Target, a DUF4180 domain-containing protein from Cytophagales: MNHSLHNINGQVIAELHANGTIIRDAQQFLEIMMNLPADKMVIHQACIDESFFDLRSGLAGEILQKVVNYSRQLGIVGDFSSYESKSLRDFIRESNKSNTVVFVSTLGDALKRLSA

Starting binder, a nanobody (VHH): EVQLVESGGGLVQAGGSLRLSCAASGFTVSKNVNGWYRQAPGKQRVVVASISPNGDTDYPDSVKGRFTISRDNAKNTVYLQMNSLKPEDTAVYYCAKYNPGEGELFHWGQGTQVTVSS

Residues are numbered sequentially along each chain, not by an antibody scheme. All structures and binding effects here are inferred by computation rather than observed.

The site spans two helical stretches of the target and the loops that follow them. The binder's CDR1 and CDR2 gather around target Tyr70, its framework lies against target Glu31, Met34 and Asn35, and its CDR3 reaches the loops at Pro37 to Asp39 and Ser71 to Arg72. Each mutant is compared with the working design, the best so far, initially the starting binder.

## Pro100Asn

Pro100Asn replaces a CDR3 proline that rests on target Ser71. Per the model, it probably leaves affinity about the same. The asparagine only grazes target Asp39 and Ser71. Binder Tyr98 gains a hydrogen bond to Asp39 while binder Val47 loses contact with target Glu31, so small changes may cancel. Proline stays.

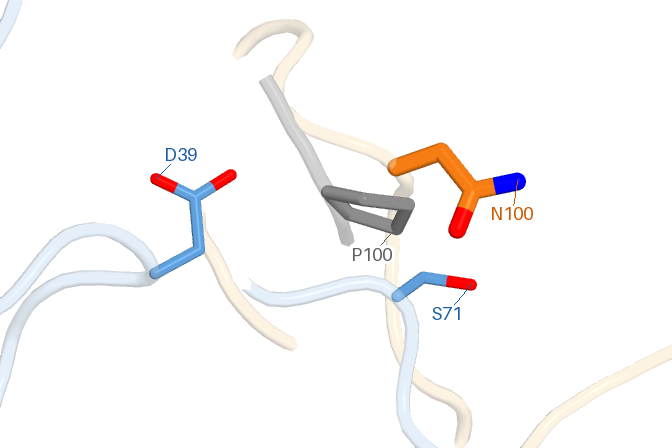
Pro100Asn near target Asp39 and Ser71, with the old side chain gray, the new one orange and target residues blue. The close-ups each come from a single predicted structure, whose polar contacts are dashed; the discussion ignores those that don't recur across predictions.

## Val33Leu

Val33Leu lengthens a CDR1 side chain that touches target Tyr70. It is predicted to make binding much weaker. No reliable bound arrangement emerges, perhaps because the space beside the ring cannot take another carbon. Valine stays.

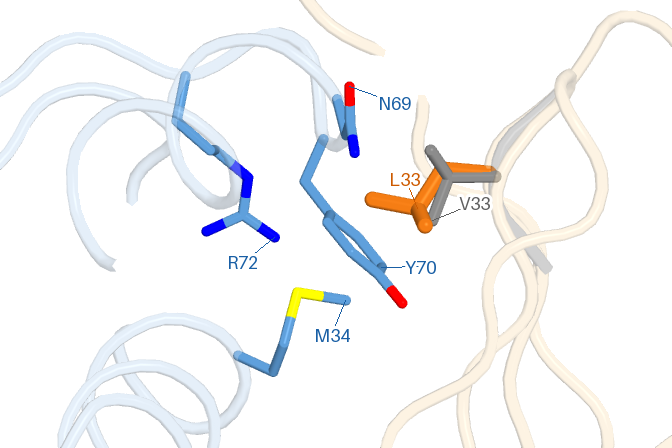
Val33Leu laid onto the earlier design's pose, near target Met34 and Tyr70.

## Pro100Tyr

Pro100Tyr puts a phenol ring where proline meets target Ser71. Modeling suggests that the binder loses a great deal of affinity. The complex is too uncertain for its contacts to explain why, and the substitution is dropped.

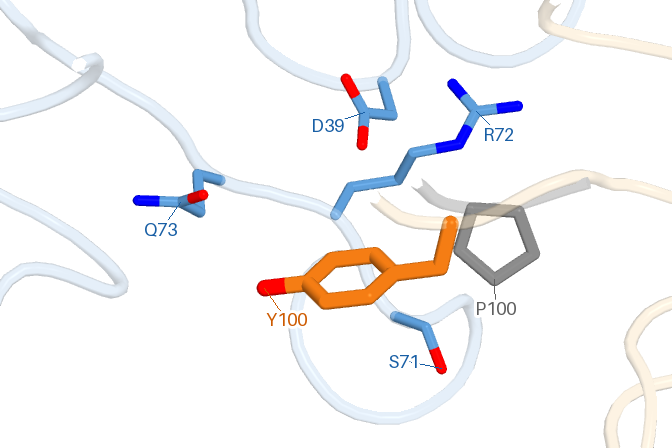
Pro100Tyr with target Asp39, Ser71, Arg72 and Gln73.

## Tyr59His

Tyr59His alters a CDR2 residue whose backbone hydrogen-bonds to target Gln27. The predicted interface is likely about as good as the working design's. Histidine keeps the bond, which presumably depends little on the side chain. Tyrosine is retained.

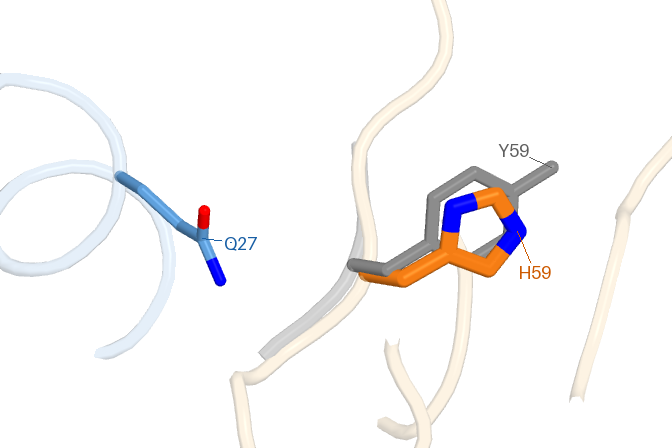
Tyr59His beside target Gln27.

## Ser50Ile + Asp58Arg

Ser50Ile + Asp58Arg replaces two CDR2 residues that touch and hydrogen-bond to target Tyr70; Asp58 also contacts target Leu30 and forms a salt bridge with Lys66. Against the working design, this mutant loses heavily on predicted affinity and is dropped. It cannot be placed reliably. Arginine may repel Lys66 and isoleucine may crowd Tyr70, but the effects are not separated.

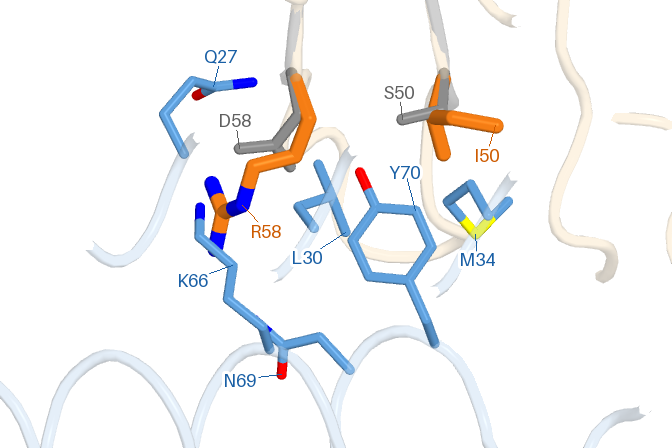
Ser50Ile + Asp58Arg laid onto the earlier design's pose, near target Leu30, Lys66 and Tyr70.

## Thr57Leu

Thr57Leu changes a CDR2 residue that only brushes target Tyr70. Per the model, it probably lowers affinity. The mutant's placement is uncertain, and so faint an original contact does not explain the loss. Threonine stays.

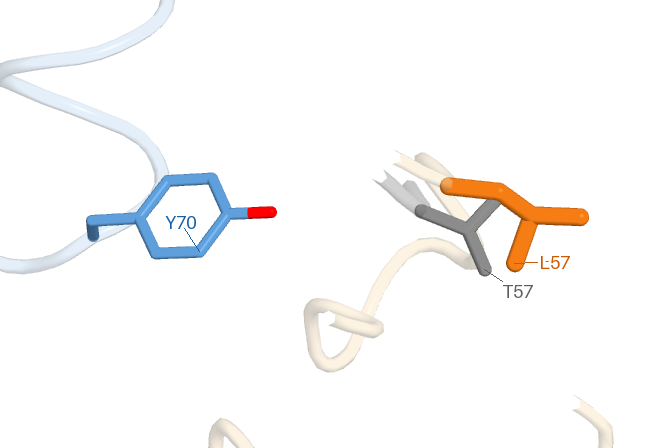
Thr57Leu beside target Tyr70.

## Asp56Leu

Asp56Leu removes a CDR2 carboxylate that hydrogen-bonds to target Asn69. It makes computed binding far weaker, with no dependable bound structure. Leucine's side chain cannot form that bond and may leave Asn69 without a polar partner. Aspartate stays.

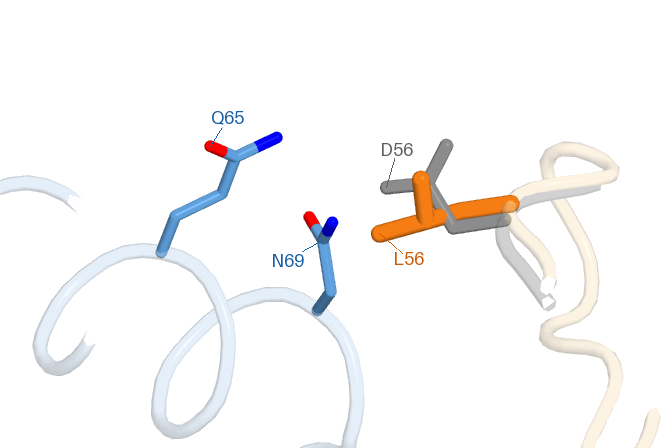
Asp56Leu with target Gln65 and Asn69.

## Leu105Val

Leu105Val shortens a CDR3 side chain lying against target Pro37, Ala38 and Asp39. Modeling suggests that the binder gains affinity, and the substitution joins the working design.

Valine keeps the contacts with Pro37 and Ala38. Binder Asp56 gains a backbone hydrogen bond to target Tyr70 and binder Tyr98 meets target Ser71, while some packing against target Glu31 and Lys66 disappears. The smaller side chain may let the whole nanobody settle differently.

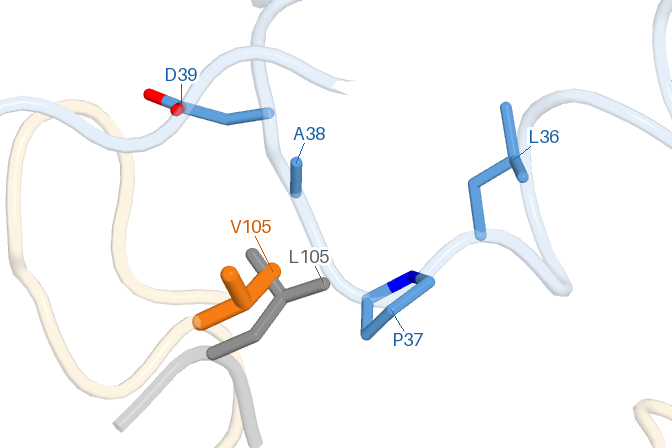
Leu105Val with target Leu36, Pro37, Ala38 and Asp39.

## Ser50Lys

Ser50Lys puts a long, positive side chain where serine hydrogen-bonds to target Tyr70. The predicted interface is likely far worse than the working design's. No convincing complex forms, suggesting that this spot cannot accommodate lysine's length or charge. Serine stays.

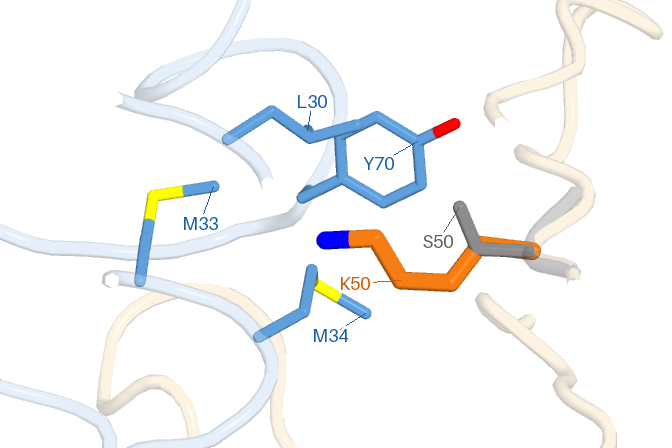
Ser50Lys laid onto the earlier design's pose, near target Leu30, Met33, Met34 and Tyr70.

## Ser50Thr + Asp58Glu

Ser50Thr + Asp58Glu adds a carbon to each of two hydrogen-bond partners of target Tyr70. Against the working design, the mutant loses by a wide margin on predicted affinity and is set aside.

Threonine still bonds to Tyr70 and also touches target Met34, and binder Lys64 gains a hydrogen bond to target Gln27. Glutamate keeps the salt bridge to target Lys66 but neither packs against nor bonds to Tyr70. That loss could be the cause, though neither substitution is tested alone.

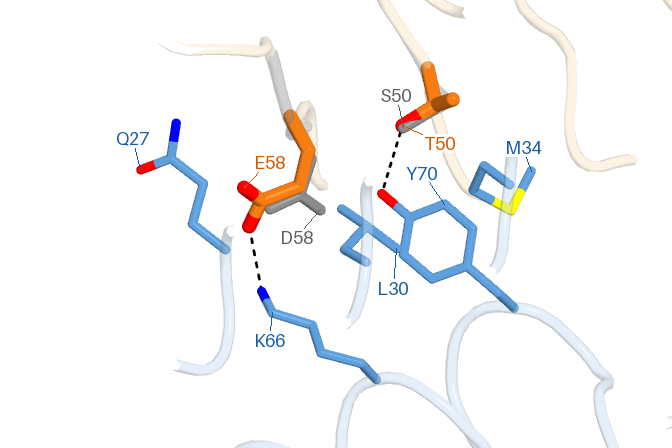
Ser50Thr + Asp58Glu with target Met34, Lys66 and Tyr70.

## Ser50Tyr + Asn54Phe

Ser50Tyr + Asn54Phe brings two rings into CDR2, where serine bonds to target Tyr70 and asparagine skims target Asn69. Per the model, the pair probably lowers affinity sharply, and it is dropped. No trustworthy placement results. Crowding at position 50 would fit the other mutants there, but Phe54 may contribute.

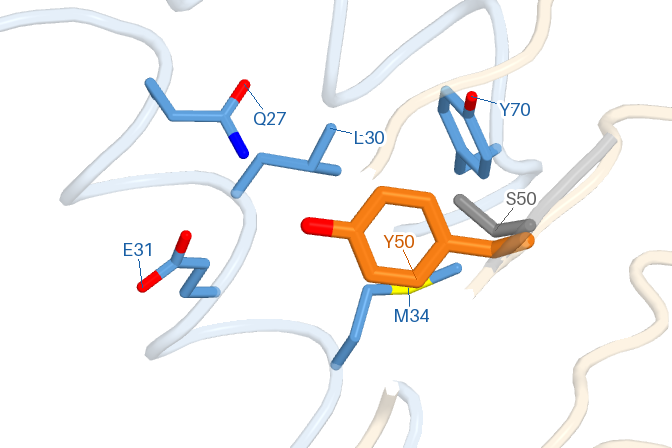
Ser50Tyr with target Leu30, Met34 and Tyr70.

## Pro100His + Gly101Asn

Pro100His + Gly101Asn changes the proline on target Ser71 and a glycine whose backbone bonds to target Asp39. Together they make predicted binding stronger, and both are carried forward.

Histidine hydrogen-bonds to target Asp39, Gln73 and the Ser71 backbone, and lies along Ser71 to Gln73. Asparagine keeps the backbone bond and adds a hydrogen bond to target Lys40. Binder Ser50 loses its bond to target Tyr70, and binder Tyr98 its hold on Ser71. The pair's new polar contacts seem to outweigh those losses.

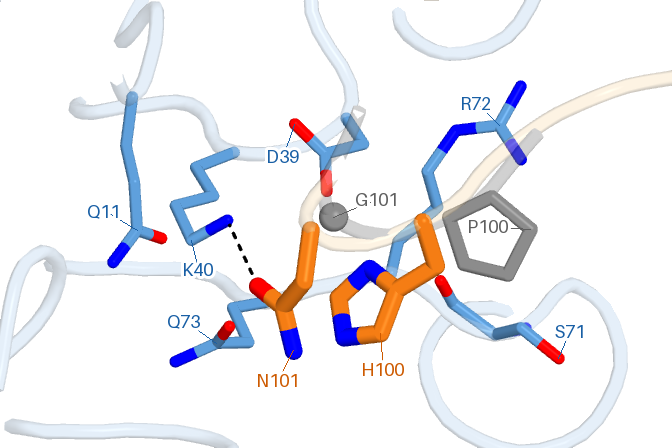
Pro100His + Gly101Asn with target Asp39, Lys40, Ser71 and Gln73.

## Tyr98Arg

Tyr98Arg replaces a CDR3 ring that leans on target Arg72. Modeling suggests that the binder gains a great deal of affinity, and arginine enters the working design.

It touches target Met34 and hydrogen-bonds to the backbones of Met34, Leu36 and Ala38. Carbonyl oxygens at a helix end suit a positive group rich in donors, which probably outweighs the nearby charge of Arg72. Binder Asn99 also gains a backbone bond to Arg72, while binder His100 loses its packing there and its bond to target Gln73.

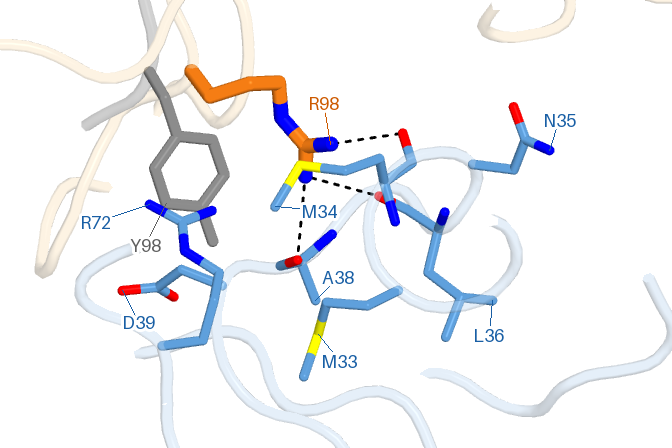
Tyr98Arg with target Met34, Leu36, Ala38 and Arg72.

## Gly103Ala

Gly103Ala adds a methyl group to a CDR3 residue in marginal contact with target Gly10. The predicted interface is likely on a par with the working design's. Alanine finds no lasting partner, suggesting a peripheral position. Glycine stays.

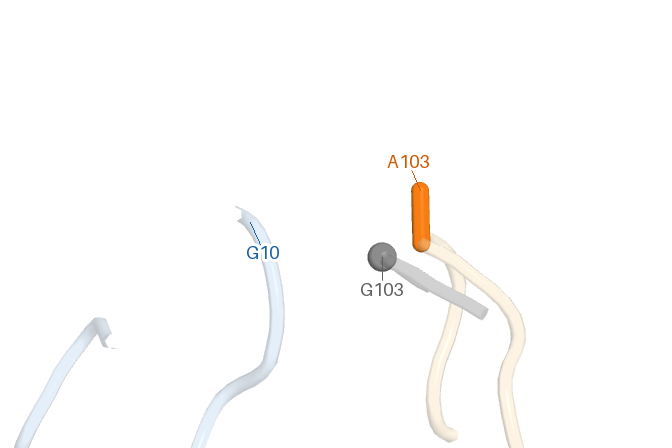
Gly103Ala near target Gly10.

## His100Asp + Asn101Tyr

His100Asp + Asn101Tyr replaces the CDR3 pair that bonds to target Asp39, Lys40 and Ser71. Against the working design, the mutant loses badly on predicted affinity and is dropped.

Aspartate sits near the like charge of Asp39, which tyrosine hardly reaches. The pair's hydrogen bonds vanish, as does the one from binder Asn99 to target Arg72. Repulsion and lost bonds may both contribute.

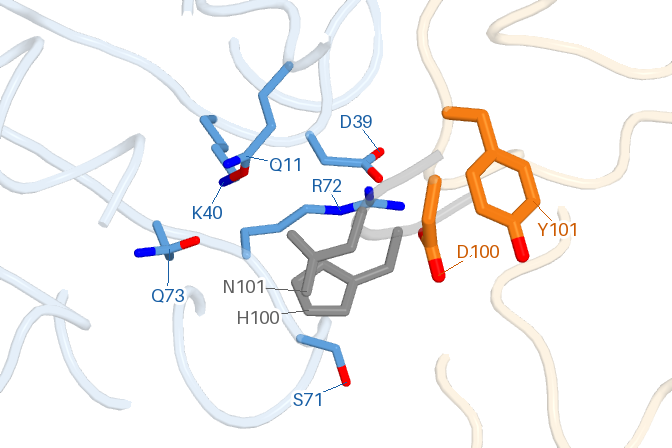
His100Asp + Asn101Tyr with target Asp39, Lys40, Ser71 and Arg72.

## Val105Leu

Val105Leu restores the starting residue where valine touches target Pro37 and Ala38. Per the model, it probably lowers affinity greatly, so valine stays. Leucine touches the same residues, so the contacts do not explain the drop, though it agrees with the earlier comparison at this position.

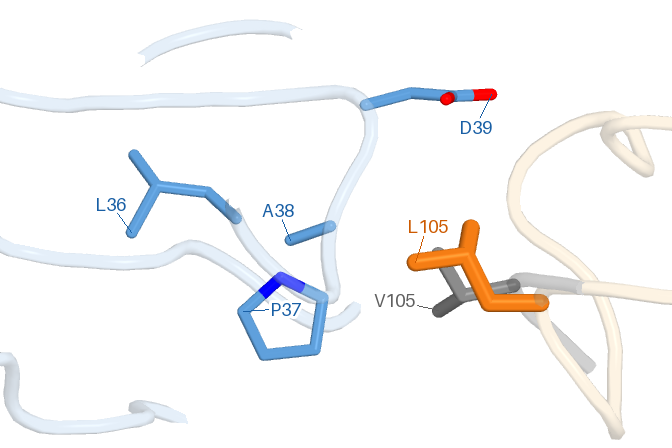
Val105Leu with target Pro37, Ala38 and Asp39.

## His100Phe

His100Phe puts a nonpolar ring where histidine bonds to target Asp39 and the Ser71 backbone. It makes little difference to predicted binding, and histidine stays. Phenylalanine lies against target Asp39, Lys40 and Ser71 to Gln73, so broader packing may replace the hydrogen bonds. The similar tyrosine fares poorly in the starting binder, perhaps because of its hydroxyl or the different CDR3 around it.

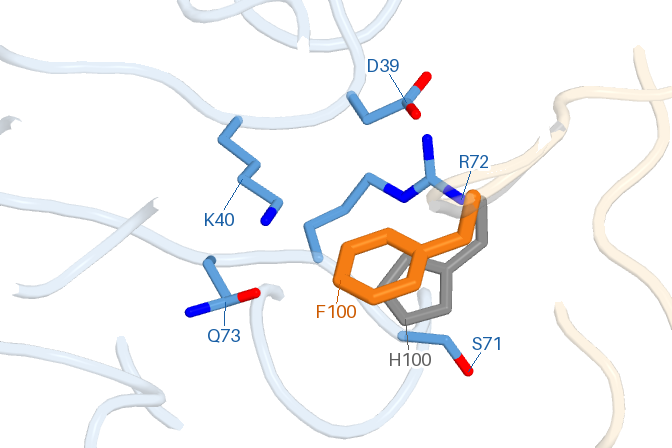
His100Phe with target Asp39, Lys40, Ser71, Arg72 and Gln73.

## The final design and what the target favors

The best design carries Tyr98Arg + Pro100His + Gly101Asn + Leu105Val and is predicted to bind far better than the start, with a confidently modeled interface.

Final sequence: EVQLVESGGGLVQAGGSLRLSCAASGFTVSKNVNGWYRQAPGKQRVVVASISPNGDTDYPDSVKGRFTISRDNAKNTVYLQMNSLKPEDTAVYYCAKRNHNEGEVFHWGQGTQVTVSS

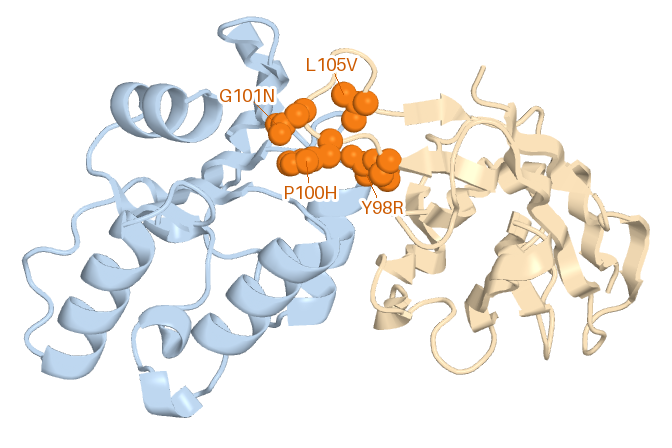
The final complex, with the target pale blue, the binder pale orange and side chains that differ from the start as orange spheres.

Around target Tyr70, the predictions favor compact binder residues: Val33 and Ser50 against the ring, Asp56 bonding to target Asn69, and Asp58 reaching both Tyr70 and target Lys66. Binder Tyr37, Val47 and Pro60 contact the neighboring helix but are untested. Position 59, which bonds through its backbone, and peripheral position 103 each tolerate the substitution tried.

In CDR3, the predictions favor arginine at 98 to donate hydrogen bonds to the target backbone, and valine at 105 against target Pro37 and Ala38. Histidine or phenylalanine at 100, alongside asparagine at 101, suits the surface around target Asp39, Lys40 and Ser71.

They disfavor leucine at 33, 56, 57 or 105. Mostly on the evidence of paired substitutions, they also argue against enlarging Ser50, lengthening Asp58 or reversing its charge, and placing an acid at 100 with a bulky ring at 101.